Mutations in a minibinder against an S26 peptidase domain

The target is a peptidase S26 domain-containing protein from Rhodanobacteraceae, and the sequence shown may be just one domain of it. Its binding site consists of β-strands and nearby loops, with nonpolar side chains, several arginines and backbone available for strand pairing.

Target sequence: MAIAWIALIESVGAFVHLGYDPQVTRCLPWRVYAINQQRPDVVEAGRIYVYRARHIPLMRDGASVIKYAAAVAGDRIHVDSKGISINGRYWGPLNPSVMEKGNVGVSDVTKDYTVPVGHVLMLGTEPRSWDGRYWGLLKTSQIFAKARPLW

Starting 83-residue minibinder: GHLLPHELVFMTFEEMADTFILVAKKKGDKEAIKLLKKLKKAGASEETIKAVAKVLKKMYDKYVEDDDLGENFMEALEEVRAR

Computed backbone of the complex, before any changes:
């Protein structure tokens, strides 16, 4: 009992911070997150992370951004006019209004590539997400926290 | 504005509790005020964080038709941080 309580308190201590997404247009369906500010040893596809934006159009350098790690080193990415696919599996479409705002055309994002070591593809699930389908890959060193949605 | 697109707002457990207490006061939600104050006093833990999140979801569901809920939150957070 005492050991379990100590471990629980220490685990929650690592989640000292909570994340809140106040925006009208969100990148993920959740608004509140438990944040673990321990940099992950390994970035796992399908998990939610927080990264610091750097040299990403339309984003402040240093902004804390939350998205899925949709693809990791070794994964194959295909983008065309119909959208983005990972390892042959369709993820989602290109959004014309997002592309207009980001000043990117279909020909700018149309490509096939394999995610190199040290990189990750960050995607949101919401229609207006400005993410790696348009501006490409993130360095895994930019990830500083893990997130778990609360609601 | 206050935030750029896609920027997440970090806050401590105490900041989140205080902020939502102010939102609950603005909505006249006395039950939420009482519960959030109790959870704040109990301190941060996995149990209290989950309990606060449940209260927040309940408040959101109750006030989802209010266009200003998000704005009320940001105003309340600014007030908490000005203390």
């Amino acid at each position: 009992m005492a050991i379990a309580w100590i471990a629980l308190i220490e685990s929650v201590g690592a989640f000292v911070h909570l994340g809140y997404d106040p925006q009208v247009t969100r990148c993920l369906p959740w608004r509140v997150y438990a944040i673990n500010q321990q940099r992950p040893d390994v970035v796992e596809a399908g998990r939610i992370y927080v990264y610091r934006a750097r040299h990403i159009p339309l984003m402040r350098d240093g902004a804390s951004v939350i998205k899925y790690a949709a693809a990791v080193a070794g994964d194959r990415i295909h983008v065309d006019s119909k959208g983005i696919s990972i390892n042959g599996r369709y993820w989602g479409p290109l959004n014309p209004s997002v592309m207009e705002k980001g000043n990117v055309g279909v020909s700018d994002v149309t490509k096939d590539y394999t995610v190199p070591v040290g990189h990750v593809l960050m995607l949101g699930t919401e229609p207006r997400s400005w993410d790696g389908r348009y501006w490409g890959l993130l360095k895994t060193s930019q990830i500083f926290a893990k997130a778990r949605p609360l609601w | 504005g206050h935030l750029l697109p896609h920027e997440l707002v970090f806050m401590t457990f105490e900041e989140m509790a205080d902020t939502f207490i102010l939102v609950a006061k603005k909505k006249g939600d006395k039950e939420a005020i009482k519960l959030l104050k109790k959870l704040k006093k109990a301190g941060a833990s996995e149990e209290t964080i989950k309990a606060v999140a449940k209260v927040l979801k309940k408040m959101y569901d109750k006030y989802v038709e209010d266009d200003d809920l998000g704005e009320n939150f940001m105003e309340a957070l600014e007030e908490v941080r000005a203390r």

All structures and changes in binding described here come from computation, with nothing measured in a laboratory.

At the start, binder Val9 and Met11 form backbone hydrogen bonds with target Tyr20 and Leu18. Binder Leu8 and Phe10 lie against a largely nonpolar surface, and the binder's helices add further contacts. Each trial mutates the best design so far, called the reference, and is compared with it.

1. Q: What does p.Glu7Tyr do in the binder's opening loop? A: Predicted affinity is about the same, and the reference stays. Glu7 forms a salt bridge with target Arg60 and rests on target Ala63, whereas tyrosine only brushes the site. The pose shifts, and binder His6 leaves target Cys27 and Trp130. The contacts do not explain why this costs so little.

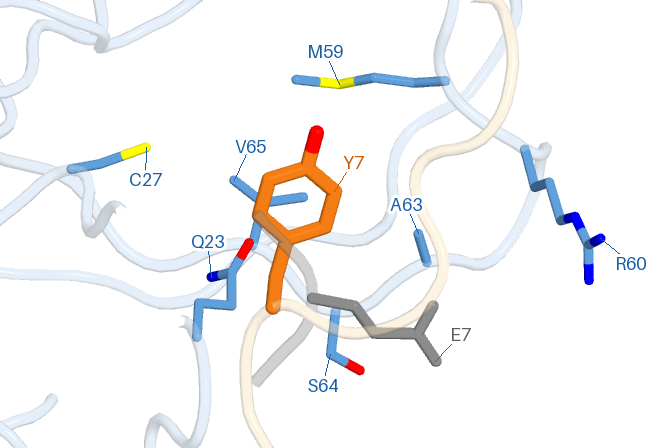
Binder p.Glu7Tyr, with the old side chain gray, the new one orange and target residues, including Arg60 and Ala63, blue. In every panel, a dashed line is a polar contact in that particular model; the text goes by what most predictions agree on, which may be fewer bonds.

2. Q: How do p.Phe13Ile in helix 1 and p.Met74Tyr in helix 4 fare together? A: Predicted affinity holds level, so neither is kept. Isoleucine settles against target Leu18, which phenylalanine only grazes, while tyrosine takes over methionine's contact with target Pro22. Binder Tyr60 gains a hydrogen bond to target Arg31, without evident net benefit.

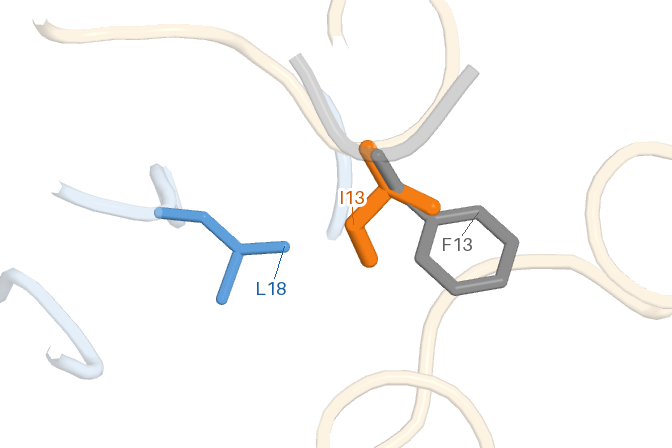
Binder p.Phe13Ile with target Leu18.

3. Q: What follows from p.Met11Phe in the strand plus p.Leu56Phe in helix 3? A: Predicted affinity falls, and the pair is dropped. In the reference, Met11 pairs with target Leu18 and lies against target Tyr20, while Leu56 skims target Val32 and Trp151. The mutant cannot be placed reliably on the target. Crowding by the new rings is plausible, but neither can be singled out.

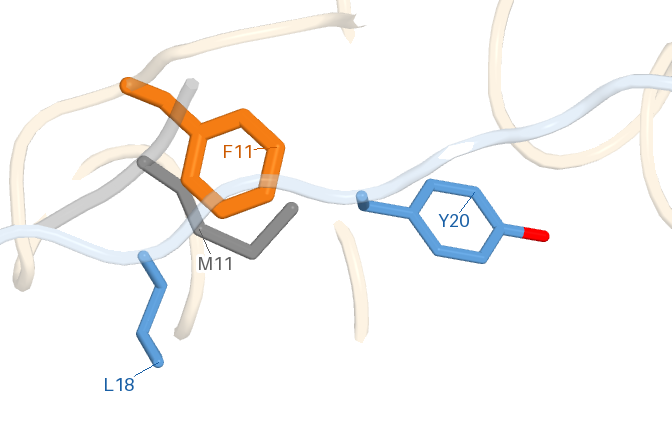
Binder p.Met11Phe with target Leu18 and Tyr20.

4. Q: What is the effect of p.Glu47Trp in helix 3? A: There is no clear predicted gain or loss, and the reference stands. Neither side chain keeps contact with the target, so the large ring presumably has nothing to bury itself against.

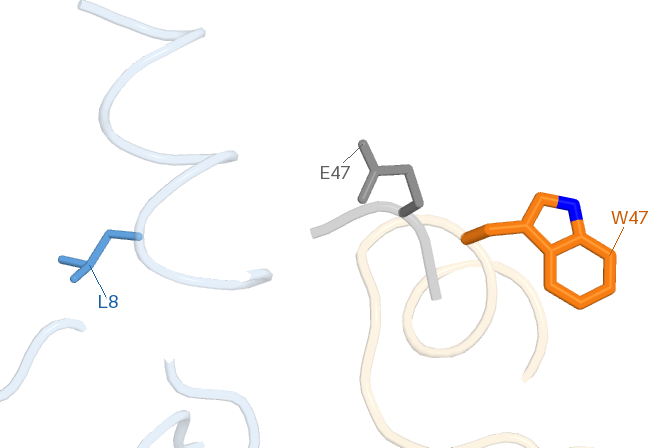
Binder p.Glu47Trp, with target Leu8 in view.

5. Q: How does the design respond to p.Phe73Arg in helix 4? A: Predicted affinity is lower, so Phe73 stays. Its ring rests against target Tyr20, and a flexible, charged side chain is probably a poor substitute in that aromatic contact. The mutant's pose is too uncertain to show what arginine does.

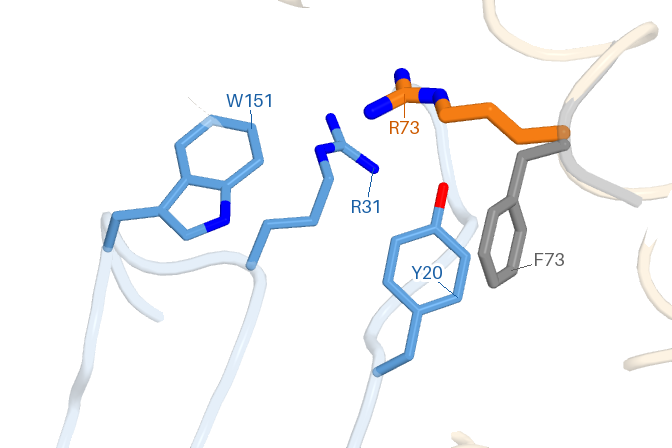
Binder p.Phe73Arg with target Tyr20, Arg31 and Trp151.

6. Q: What happens with p.Leu56Ile in helix 3 and p.Gly70Glu in helix 4? A: Predicted affinity rises, and both enter the reference. The light contacts of residue 56 move from target Val32 and Trp151 to target Tyr20 and Val32, and binder Ala53 now meets Val32 too. Unlike glycine, Glu70 just reaches target Pro22, Gln23 and Val24. Isoleucine may fit better, and replacing glycine may steady the helix, but their effects cannot be separated.

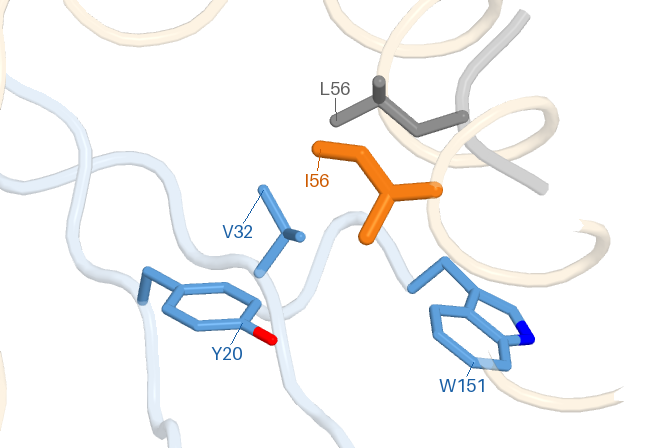
Binder p.Leu56Ile with target Tyr20, Val32 and Trp151.

7. Q: What comes of p.Thr12Tyr, just after the strand, with p.Glu46Gly in helix 3? A: The result is a predicted loss, and both are discarded. Threonine has no lasting contact, while Tyr12 lies against target His17 and hydrogen-bonds to it. Gly46 gives up glutamate's faint contact with target Arg148, and binder Lys50 is no longer near that like charge. Losing an acid near arginine, or loosening the helix with glycine, may outweigh the new bond.

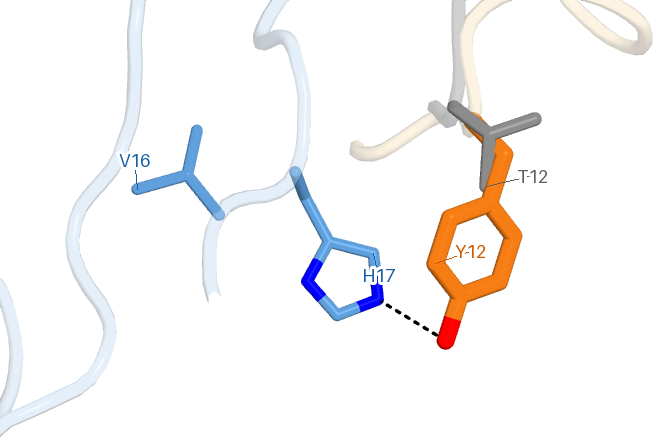
Binder p.Thr12Tyr with target Val16 and His17.

8. Q: How does p.Ser45Asp fare in the loop before helix 3? A: Predicted affinity is essentially unchanged, and Ser45 remains. Neither residue engages the target consistently, so the added negative charge appears to find no partner there.

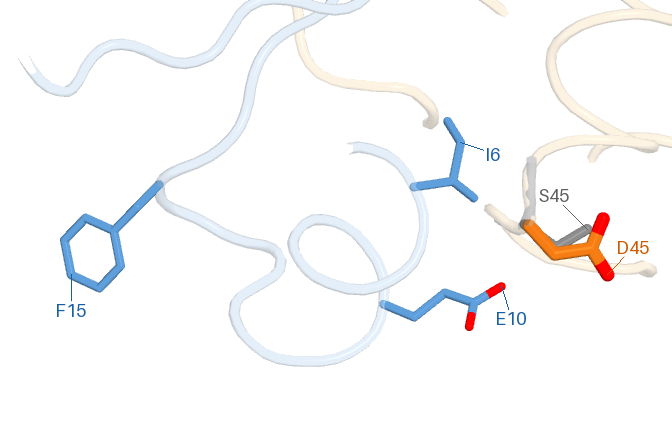
Binder p.Ser45Asp, with target Ile6, Glu10 and Phe15 in view.

9. Q: What does p.Lys57Val do in helix 3? A: It brings a large predicted gain and joins the reference. Valine keeps lysine's contact with target Trp151 and adds one with target Arg31. Binder Tyr60 gains hydrogen bonds to the backbone of target Gln23 and Val24, and binder Lys50 no longer sits close to target Arg148. A compact, uncharged side chain probably lets the helix settle beside an arginine that would repel lysine.

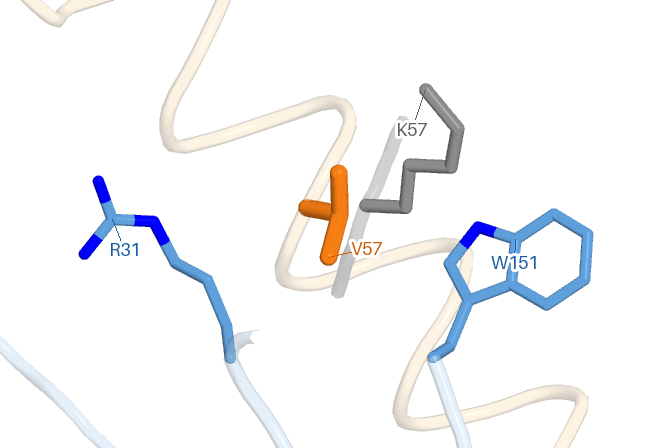
Binder p.Lys57Val with target Arg31 and Trp151.

10. Q: What follows from p.Leu4Ile in the opening loop? A: Predicted affinity hardly moves, so Leu4 is retained. Leucine contacts target Met59 and Arg60, whereas isoleucine meets target Leu58, apparently a comparable exchange. Binder Tyr60 also loses its hydrogen bond to target Val24.

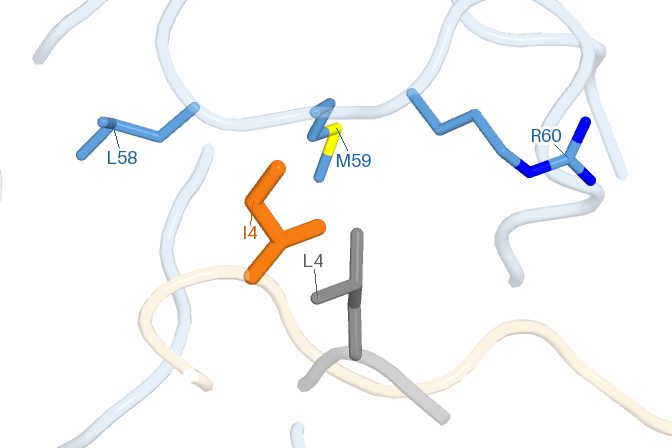
Binder p.Leu4Ile with target Leu58, Met59 and Arg60, the old binder superimposed on the new pose.

11. Q: How do p.Phe20Met in helix 1 and p.Ile56Phe in helix 3 combine? A: Predicted affinity falls sharply, and neither is kept. Both original residues lean on target Tyr20. Met20 loses that contact, while Phe56 spreads across target Tyr20, Arg31 and Val32. Binder Phe13, Met16 and Val57 lose contact with target Leu18, Val32 and Arg31, respectively, suggesting a wider disturbance that either mutation could cause.

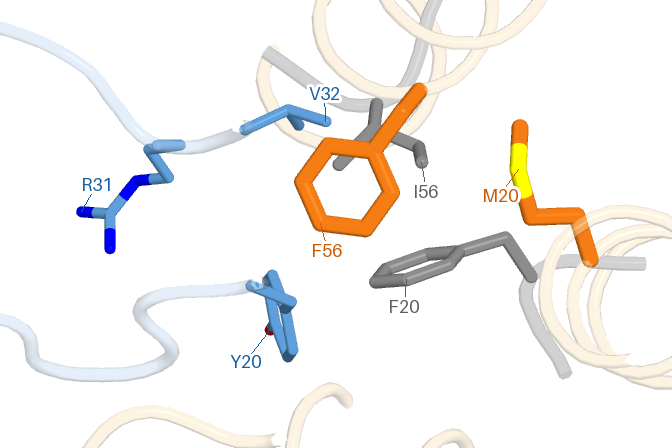
Binder p.Ile56Phe and p.Phe20Met with target Tyr20, Arg31 and Val32.

12. Q: What does p.Ile56Phe do by itself? A: Predicted affinity is far lower, and Ile56 stays. Both side chains contact target Tyr20, and binder Ala53 even gains a contact with target Trp151, so contacts alone do not explain the result. The ring may be too bulky for this position. This mutation suffices for a large predicted loss, leaving the effect of p.Phe20Met unresolved.

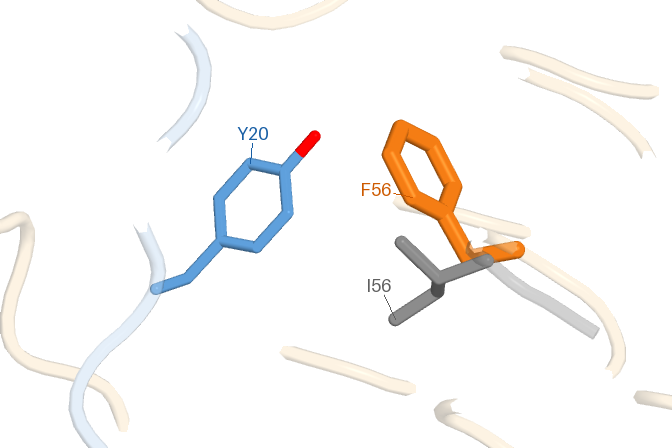
Binder p.Ile56Phe with target Tyr20.

13. Q: What happens when p.Met11Val in the strand accompanies p.Ile56Lys in helix 3? A: A large predicted loss follows, and the reference stands. Val11 keeps the backbone bond to target Leu18, but its side chain turns from target Tyr20 to Leu18. Lys56 gives up packing against target Tyr20 and puts a positive charge near target Arg31. Binder Phe13, Val57 and Tyr60 lose contacts, although binder Leu3 gains some. Repulsion probably contributes, but the trial does not isolate it.

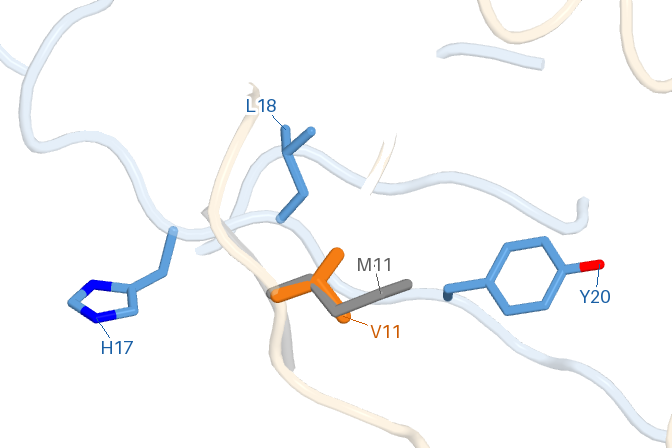
Binder p.Met11Val with target His17, Leu18 and Tyr20.

14. Q: What is the effect of p.Leu69Tyr in helix 4? A: Predicted affinity is higher, making this the new reference. Leucine has no persistent target contact, while tyrosine lightly touches target Tyr20. Binder His6 also gains contacts with target Val65 and Trp130. The ring may help enclose target Tyr20, though so faint a contact suggests the benefit could be indirect.

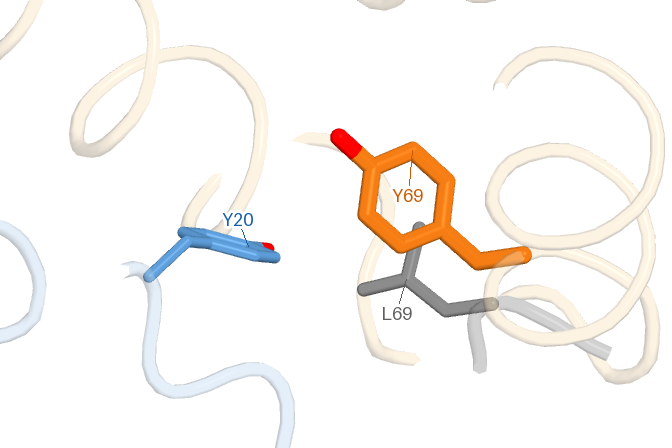
Binder p.Leu69Tyr with target Tyr20.

15. Q: How does p.Phe20Tyr fare in helix 1? A: Predicted affinity falls, so the binder keeps Phe20. The new ring still lies against target Tyr20 and adds a hydrogen bond to it, while binder His6 loses target Val65. Stripping water from the hydroxyl in these nonpolar surroundings may cost more than the bond repays.

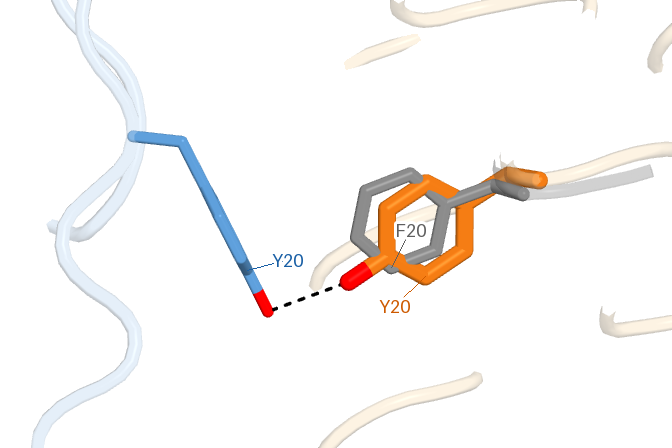
Binder p.Phe20Tyr with the target's own Tyr20.

16. Q: What comes of p.Phe73Trp in helix 4? A: Predicted affinity stays level, and the mutation is left out. Tryptophan preserves the contact with target Tyr20 and extends to target Pro22, but binder Leu3 loses Pro22 and binder His6 loses target Met59 and Val65. Taken with trial 5, this suggests that the position suits aromatic rings of either size.

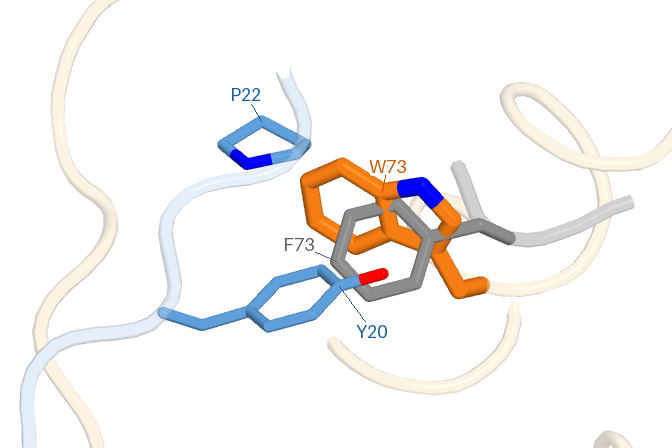
Binder p.Phe73Trp with target Tyr20 and Pro22.

17. Q: What does p.Val9Ile do in the strand? A: It leaves predicted affinity much the same, and Val9 remains. Both residues bond to the backbone of target Tyr20 and rest on target Pro22, so the extra carbon seems to add little. Binder Leu3, Leu4 and His6 shed contacts without apparent cost.

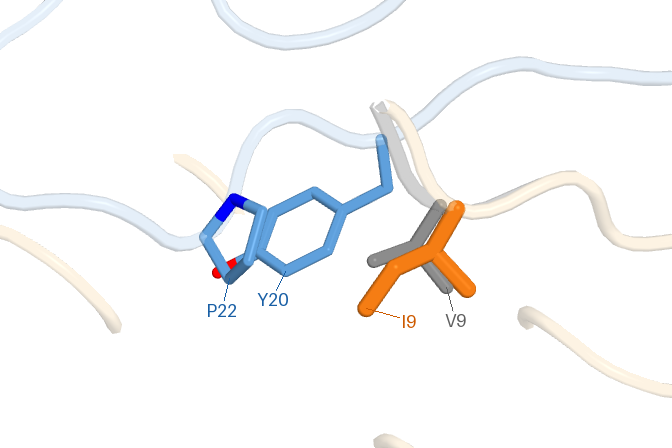
Binder p.Val9Ile with target Tyr20 and Pro22.

18. Q: How do p.Met11Leu in the strand and p.Tyr60Phe in helix 3 fare together? A: No appreciable predicted change results, and neither is adopted. Leu11 keeps the backbone pairing but loses methionine's contact with target Tyr20. Lacking the hydroxyl, Phe60 loses the hydrogen bonds to target Gln23, Val24 and Arg31, yet lies against Gln23 and Arg31. Binder Val64 gains target Val24, while binder His6 loses contacts. Those hydrogen bonds seem dispensable here, or else are compensated.

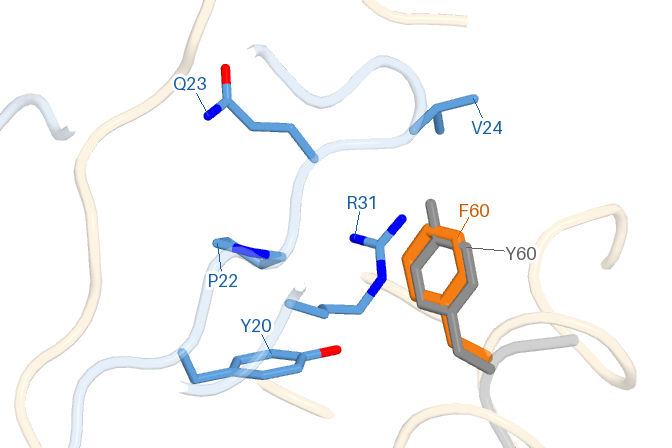
Binder p.Tyr60Phe with target Tyr20, Pro22, Gln23, Val24 and Arg31.

19. Q: What does p.Met11Val do by itself? A: Predicted affinity is lower, and Met11 stays. The backbone bond survives as the side chain trades target Tyr20 for target Leu18. Binder Tyr69 gains a hydrogen bond to target Tyr20, and binder His6 loses target Val65. Leucine also gives up the Tyr20 contact in trial 18, with no net penalty for that pair, so valine's short, β-branched shape may be the difficulty.

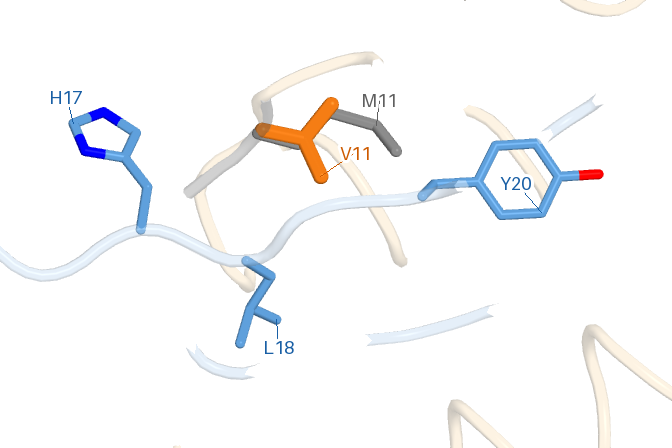
Binder p.Met11Val with target His17, Leu18 and Tyr20.

The best design overall is that of trial 14, carrying p.Leu56Ile, p.Lys57Val, p.Leu69Tyr and p.Gly70Glu. Its predicted affinity is far higher than the starting design's, and its interface is modelled with confidence.

Final sequence: GHLLPHELVFMTFEEMADTFILVAKKKGDKEAIKLLKKLKKAGASEETIKAVAKVIVKMYDKYVEDDDYEENFMEALEEVRAR

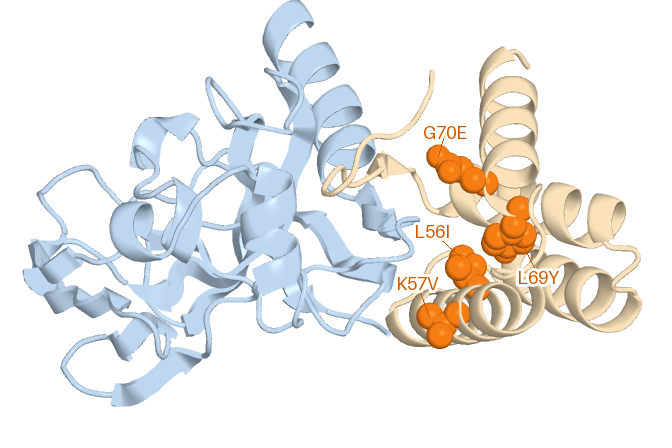
The final complex, with the target pale blue, the binder pale orange and side chains that differ from the start as orange spheres.

The predictions favor a binder whose strand pairs with target Leu18 and Tyr20 through positions 11 and 9. Valine or isoleucine serves at 9, and methionine is preferred to valine at 11. Binder Leu8 and Phe10 make broad nonpolar contacts alongside, though neither is varied. Around target Tyr20, the favored binder residues are Phe20, Ile56 and phenylalanine or tyrosine-sized to larger aromatics at 73, where only phenylalanine and tryptophan are tried, with Tyr69 at the fringe. Facing target Arg31 and Trp151, a small nonpolar residue at binder position 57 gives the clearest predicted gain.

The predictions argue against phenylalanine at binder position 56, an added hydroxyl at 20, and positive charge at 57, 73 and probably 56. Mutations at binder positions 45 and 47, away from the interface, make little difference. Overall, well-fitted nonpolar side chains around target Tyr20 and Arg31 appear to do more for predicted affinity than extra hydrogen bonds.